# Sequence changes in a minibinder against a CENP-V/GFA domain-containing protein

The target is a CENP-V/GFA domain-containing protein from Burkholderiales.

Target sequence: MPAPYAGSCLCGRIKFELRREPLTFYVCHCTTCQRRTGGAALSVMWVRRGDLHVLEGEPIMLTFDFGRGRQRRSKACAGCDTRLWAEPIDQPDLAILRPGTLQNQSEFSPIAHIFTRSKQPWFLIPDGIPSFEGSVGEQEELLRLWRERKMGGR

Starting binder sequence: MDYSNLTEEEMEELFAEKMALLVRIQELRERQEQREQQGQQGNQEDQEMLRELEEMAREMWPAFLAAMGQ

All structures here are computed, and the effect of each replacement is inferred from the predicted interface rather than measured.

1. What do M1Q, at the binder's N-terminus, and E9D, in its first helix, do together? The calculation is indifferent to the pair. Binder Met1 only grazes target Arg68 and Arg70, and Gln1 finds no lasting partner. Binder Glu9 rests against target Thr32, whereas the shorter Asp9 forms a salt bridge with target Arg36 and lies against Phe66. Binder Trp61 also gains a contact with target Glu138. These rearrangements bring no net advantage, and the starting design remains the current lead.

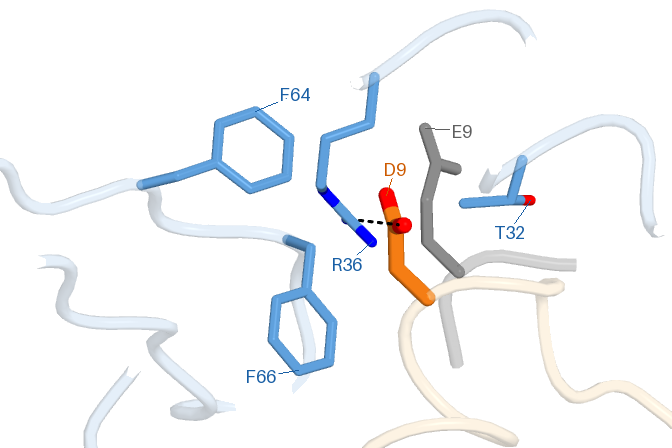
The E9D replacement, with the old side chain in gray, the new one in orange, and target Thr32, Arg36, Phe64 and Phe66 in blue. Only one of the repeated predictions is pictured each time, with dashes for its possible hydrogen bonds; a bond that most other predictions lack is treated as absent in the text.

2. How does E10Y, an aromatic ring in place of a first-helix acid, fare? It is disfavored by the calculation. Binder Glu10 lies against target Phe66 and pairs with the positive charge of target Arg68. Tyrosine cannot form that salt bridge, which may account for the result, but the variant cannot be placed reliably on the target, so its contacts are unknown. Glu10 is kept.

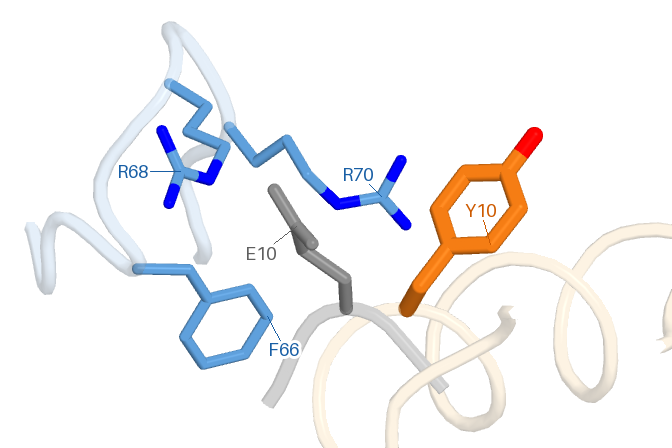
The E10Y replacement with target Phe66, Arg68 and Arg70.

3. What follows when E8Q and E9L remove two neighboring charges from the first helix? The variant is neither favored nor disfavored. Binder Glu8 hydrogen-bonds to target Thr31 and Thr32, while Gln8 merely rests on Thr32. Binder Leu9 leaves Thr32 for target Phe64 and Phe66, natural partners for a hydrophobic side chain. New hydrogen bonds also join the backbone of binder Asn5 to target Arg68, and binder Trp61 to the backbone of target Val136. Gains and losses may cancel, and neither replacement is carried forward.

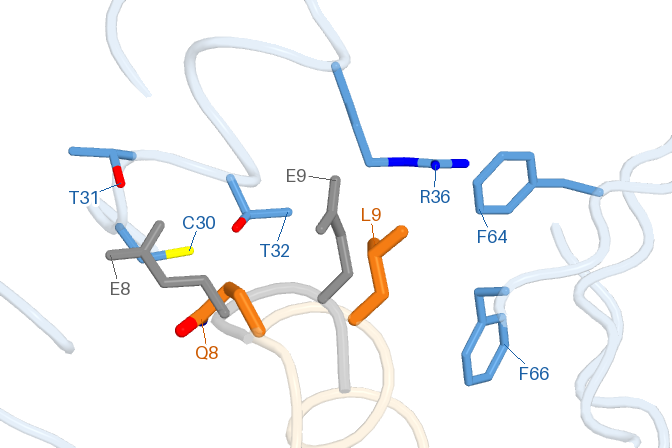
The E8Q and E9L replacements among target residues including Thr31, Thr32, Phe64 and Phe66.

4. Does trimming the binder's first side chain with M1A matter? The calculation rates it about level with the current lead. Ala1 gives up the faint contact of Met1 with target Arg68 and Arg70. The binder also shifts, separating its Glu9, Glu10 and Arg29 from target Thr32, Phe66 and Glu140, respectively. Neither those contacts nor the methionine side chain appears essential, and the starting design stays.

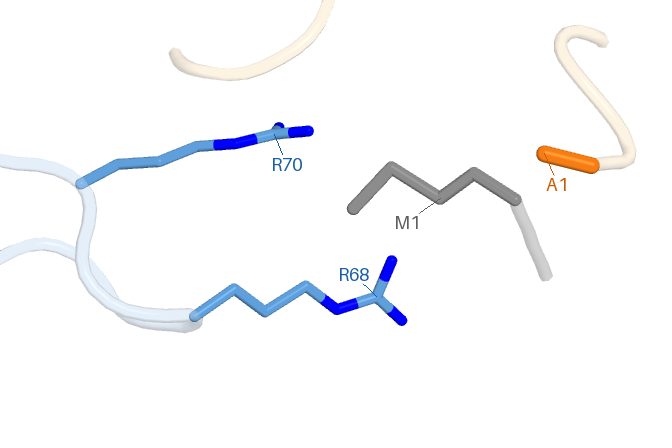
The M1A replacement with target Arg68 and Arg70.

5. What comes of K18R, which exchanges one positive side chain for another midway along the first helix? This replacement is favored by the calculation. Binder Lys18 simply leans on target Gln139. Arg18 keeps that contact, adds a hydrogen bond to Gln139 and forms a salt bridge with target Glu140, which binder Arg29 releases. The broad guanidinium group can engage adjacent polar residues at once, a plausible source of the gain. Elsewhere, binder Phe15 and Ala20 pick up target Ile114 and Trp46, respectively, while binder Met68 loses target Phe115. The K18R variant becomes the current lead.

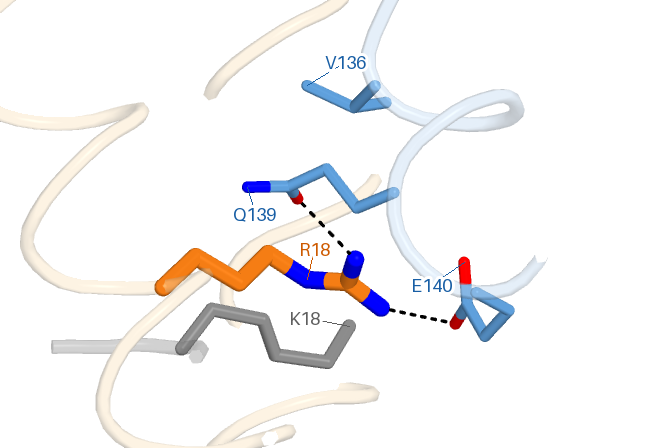
The K18R replacement with target Val136, Gln139 and Glu140.

6. What happens when E13D and L22V shorten two side chains of the first helix? The calculation favors the pair by a large margin. Like Glu13 before it, binder Asp13 touches target Phe66 and pairs with Arg72, but it also forms a salt bridge with target Arg70. Binder Val22 retains the contacts of Leu22 with target Gln139 and Glu140 and adds the hydrophobic Leu143. Binder Met68 regains target Phe115, although binder Arg18 loses its salt bridge to target Glu140 and binder Gln26 its hydrogen bond to target Arg147. Better charge pairing and a closer fit could both contribute, and this variant alone cannot separate them. Both replacements join the current lead.

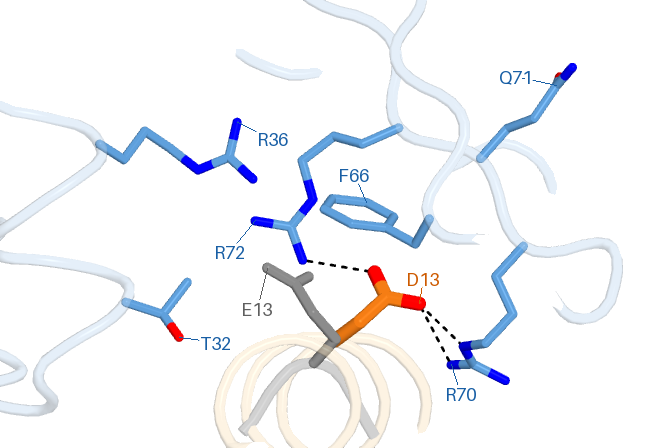
The E13D replacement among target residues including Phe66, Arg70 and Arg72.

7. How does the design respond to F15Q, a polar amide in place of a first-helix ring? The variant is strongly disfavored. Binder Phe15 nestles among target Tyr26, Ile114, Phe115, Ser135 and Gln139, and its backbone hydrogen-bonds to Gln139. With glutamine, no dependable arrangement of the complex emerges. The ring probably anchors the binder in this partly hydrophobic pocket, where an amide would be costly to bury. Phe15 stays.

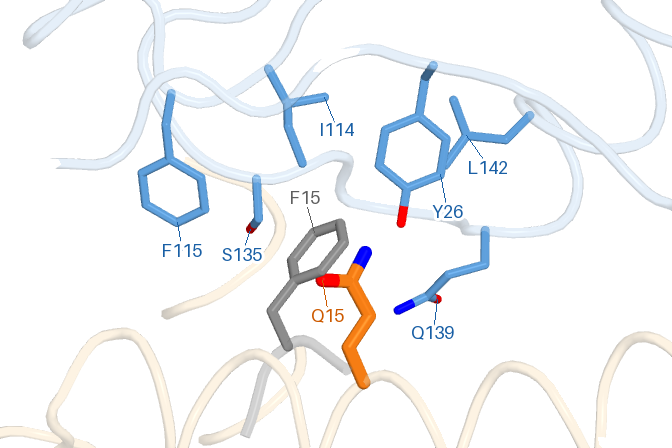
The F15Q replacement with target Tyr26, Ile114, Phe115, Ser135, Gln139 and Leu142.

8. What is the effect of A20V, which adds two methyl groups on the first helix? It is heavily disfavored by the calculation. Binder Ala20 sits against target Trp46 and Gln91, and Val20 reaches target Pro88 and Leu94 as well. Farther along the helix, however, binder Glu8 loses its backbone hydrogen bond to target Thr32, and binder Glu12 and Phe15 part from target Cys30 and Phe115, respectively. The extra bulk may lever the helix out of its seat, so that more local contact means a poorer overall fit. The current lead retains Ala20.

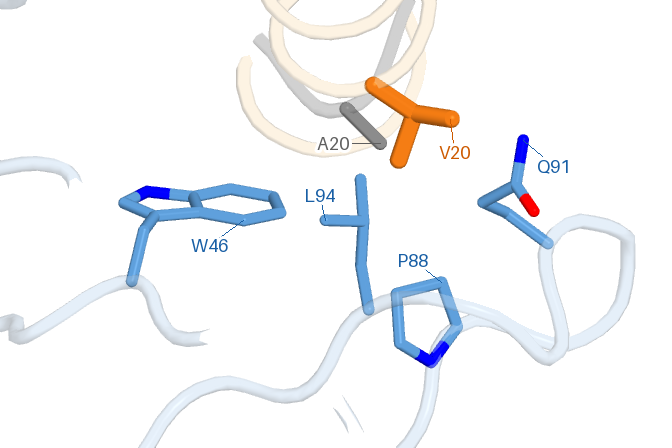
The A20V replacement with target Trp46, Pro88, Gln91 and Leu94.

9. How does a small hydroxyl side chain, introduced by V22S, compare? The calculation disfavors it sharply. Binder Val22 fits against Gln139, Glu140 and Leu143 on a target helix, and Ser22 trades that packing for a hydrogen bond to Glu140. Further hydrogen bonds appear from the backbone of binder Met19 to target Gln139 and from binder Gln26 to target Arg147. Such bonds must compete with water and apparently do not repay the loss of valine's nonpolar surface. Val22 is kept.

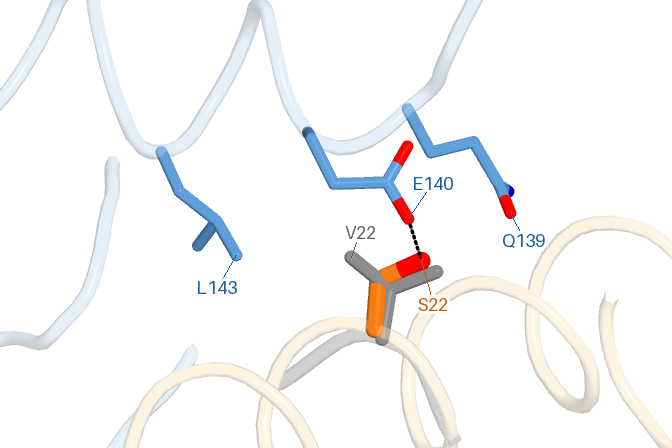
The V22S replacement with target Gln139, Glu140 and Leu143.

10. What does E17W do by placing a large indole in the middle of the first helix? The calculation favors it. Binder Glu17 forms a salt bridge with target Arg70 but also lies close to the like charge of target Asp90. Trp17 rests against both and hydrogen-bonds to Asp90, so a likely repulsion becomes an attraction, which seems worth the lost salt bridge. At the binder's C-terminus, Gln70 now meets target Gly134 and Ser135, while binder Trp61 lets go of target Glu138. E17W is carried into the current lead.

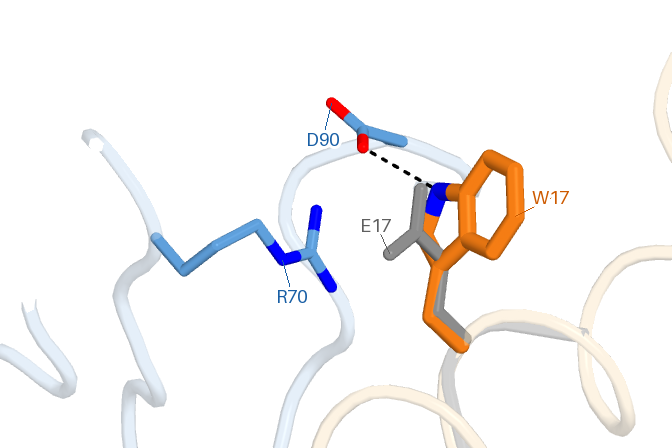
The E17W replacement with target Arg70 and Asp90.

11. What if V22L restores the starting residue at binder position 22? This variant is strongly disfavored by the calculation. In this background both valine and leucine touch target Gln139 and Glu140, so the local contacts do not explain the difference. Elsewhere, binder Ala16 and Trp17 gain target Trp46 and Gln91, respectively, but binder Glu8 and Glu9 lose backbone hydrogen bonds to target Thr32, and binder Glu12 leaves target Cys30. The longer side chain may tilt the helix. Val22 stays, and this isolated reversal suggests that it contributed to the gain in variant 6.

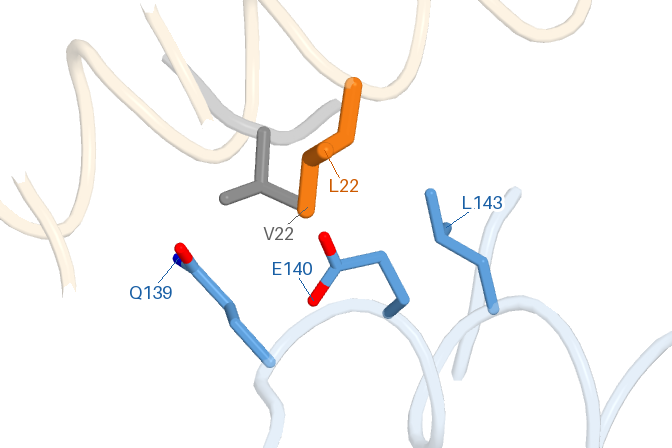
The V22L replacement with target Gln139, Glu140 and Leu143.

12. Does R31N, which removes a charge late in the first helix, change anything? The calculation shows no real preference. Neither Arg31 nor Asn31 of the binder makes a persistent contact with the target, which fits the neutral result. Binder Glu10 no longer packs against target Arg68, at no evident cost. The current lead is unchanged.

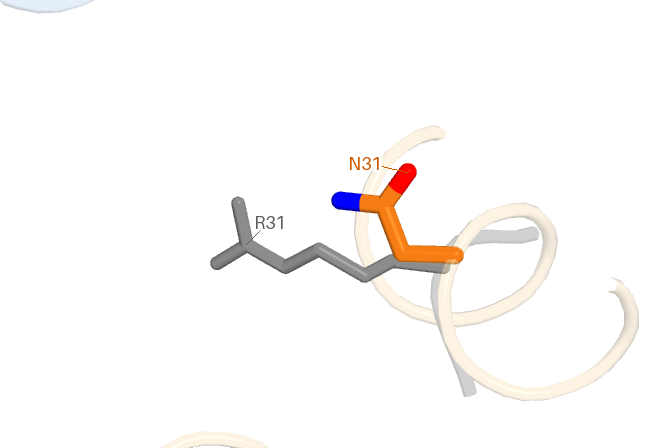
The R31N replacement, with no target residue near enough to be drawn.

13. What results from combining F15D in the first helix with W61V in the second? Together they are disfavored by a wide margin. Binder Asp15 hydrogen-bonds to target Ser135 but lacks the ring's packing against target Ile114, Phe115 and Gln139. Binder Trp61 lies on target Gly137 and Gln139 and hydrogen-bonds to the Gly137 backbone, whereas Val61 holds no stable contact. Binder Arg18 finds the backbones of target Val136 and Gly137 without rescuing the variant. The loss of either aromatic side chain could be responsible, and both replacements are dropped.

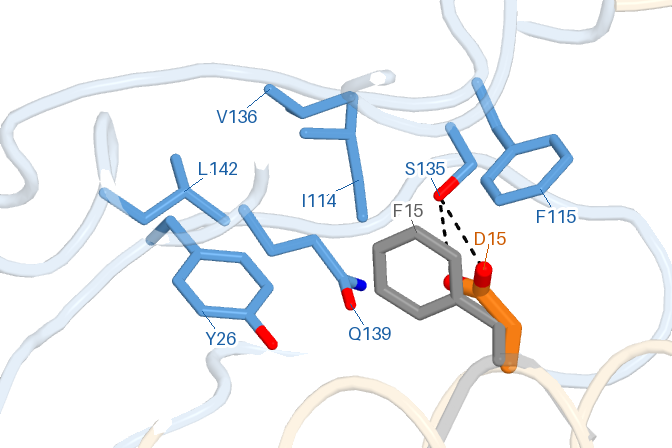
The F15D replacement among target residues including Ile114, Phe115, Ser135 and Gln139.

14. How does M19Y, a rigid ring in place of a flexible first-helix side chain, turn out? The calculation strongly disfavors it. Binder Met19 fits among target Trp46, Gln139, Leu142 and Leu143, a mostly hydrophobic group. The tyrosine variant yields no trustworthy placement, so its contacts cannot be read. A reasonable inference is that methionine molds itself to a space that does not suit a broad ring with a polar tip. Met19 remains.

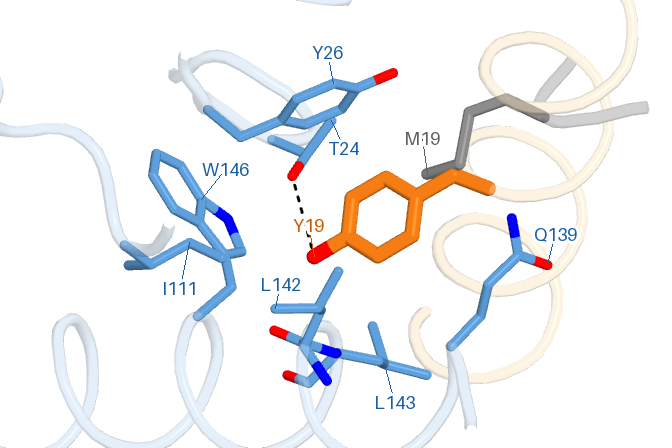
The M19Y replacement among target residues including Tyr26, Gln139, Leu142 and Leu143.

15. What about F15M, which offers a nonpolar but flexible side chain at binder position 15? It is markedly disfavored by the calculation. Of the ring's target partners, Ile114, Phe115, Ser135 and Gln139, Met15 keeps only Ser135. Contacts early in the helix also reshuffle: hydrogen bonds around target Thr31 and Thr32 change, and binder Glu12 loses target Cys30. Taken with the glutamine and aspartate variants, this suggests that the pocket needs the size and flat shape of a ring as well as hydrophobicity. Phe15 is retained.

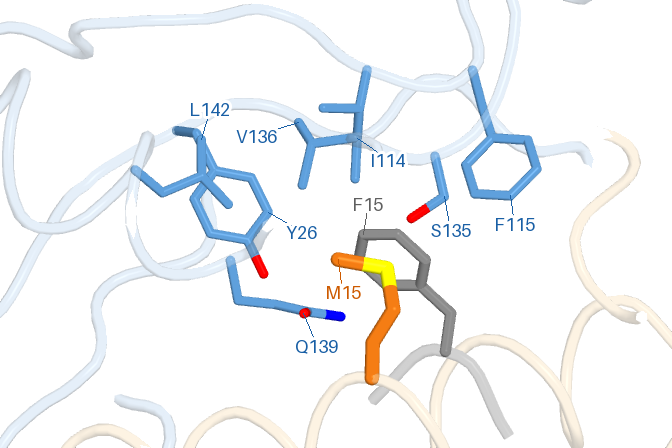
The F15M replacement among target residues including Ile114, Phe115, Ser135 and Gln139.

16. What does L6E do by adding an acid to the binder's N-terminal loop? The variant is heavily disfavored. Binder Leu6 only brushes target Arg68, and with Glu6 the binder's position on the target becomes uncertain. So slight a contact does not explain so large an effect. Leucine might help organize the binder's own N-terminal region, or another acid might be unwelcome beside a run of glutamates, but both ideas are conjecture. Leu6 stays.

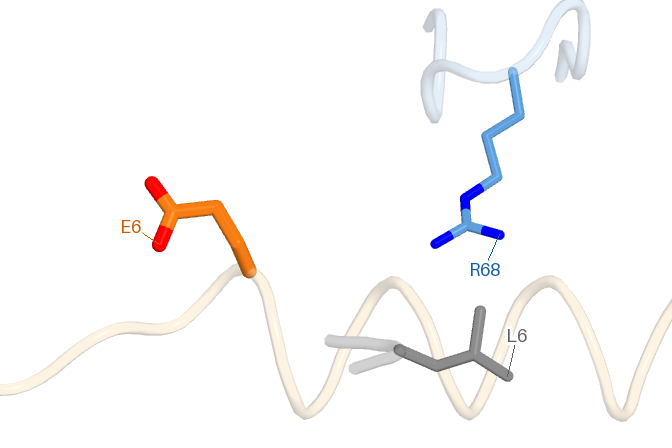
The L6E replacement with target Arg68, shown with the variant laid onto the earlier design's pose.

The best design overall is variant 10, which carries E13D, E17W, K18R and L22V. The calculation favors it greatly over the starting design, and its interface is predicted with confidence.

Final binder sequence: MDYSNLTEEEMEDLFAWRMALVVRIQELRERQEQREQQGQQGNQEDQEMLRELEEMAREMWPAFLAAMGQ

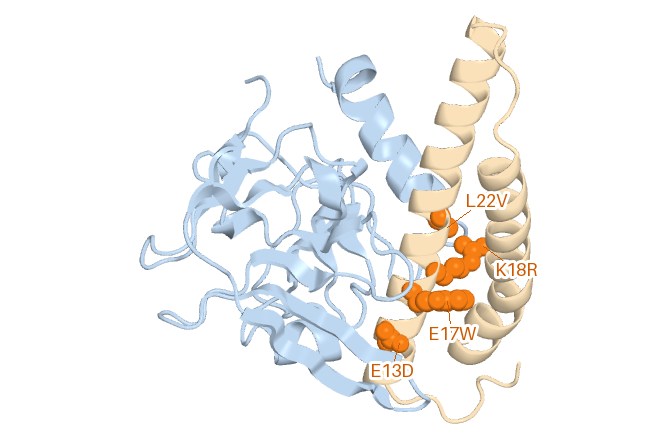
The whole final complex, with the target in pale blue, the binder in pale orange and the side chains that differ from the start as orange spheres.

Against this target, the predictions favor a binder helix with a closely fitted nonpolar center. Binder Phe15 supplies a flat ring for target Ile114 and Phe115, and binder Met19 a flexible chain for target Trp46, Leu142 and Leu143. Beside them, size appears tightly constrained. Binder position 20, facing target Trp46 and Gln91, does better with alanine than valine, and position 22, facing target Gln139 and Glu140, does better with valine than with either leucine or serine.

Around that center, the predictions favor matched polar chemistry: arginine at binder position 18 to hydrogen-bond with target Gln139, and tryptophan at position 17 to cover target Arg70 and donate a hydrogen bond to Asp90. Acids at binder positions 10, 12 and 13 meet the target's Arg36, Arg68, Arg70 and Arg72, and binder Trp61 adds support at target Gly137, although the separate contributions of Glu12, Asp13 and Trp61 are untested.

The calculations argue against giving up the ring at binder position 15, introducing tyrosine at 10 or 19, enlarging 20 or 22, leaving an acid next to target Asp90, or turning binder Leu6 into glutamate. Binder positions 1, 8, 9 and 31 tolerate the replacements tried. In these models, an added contact or hydrogen bond does not make up for disturbing the fit of the central side chains.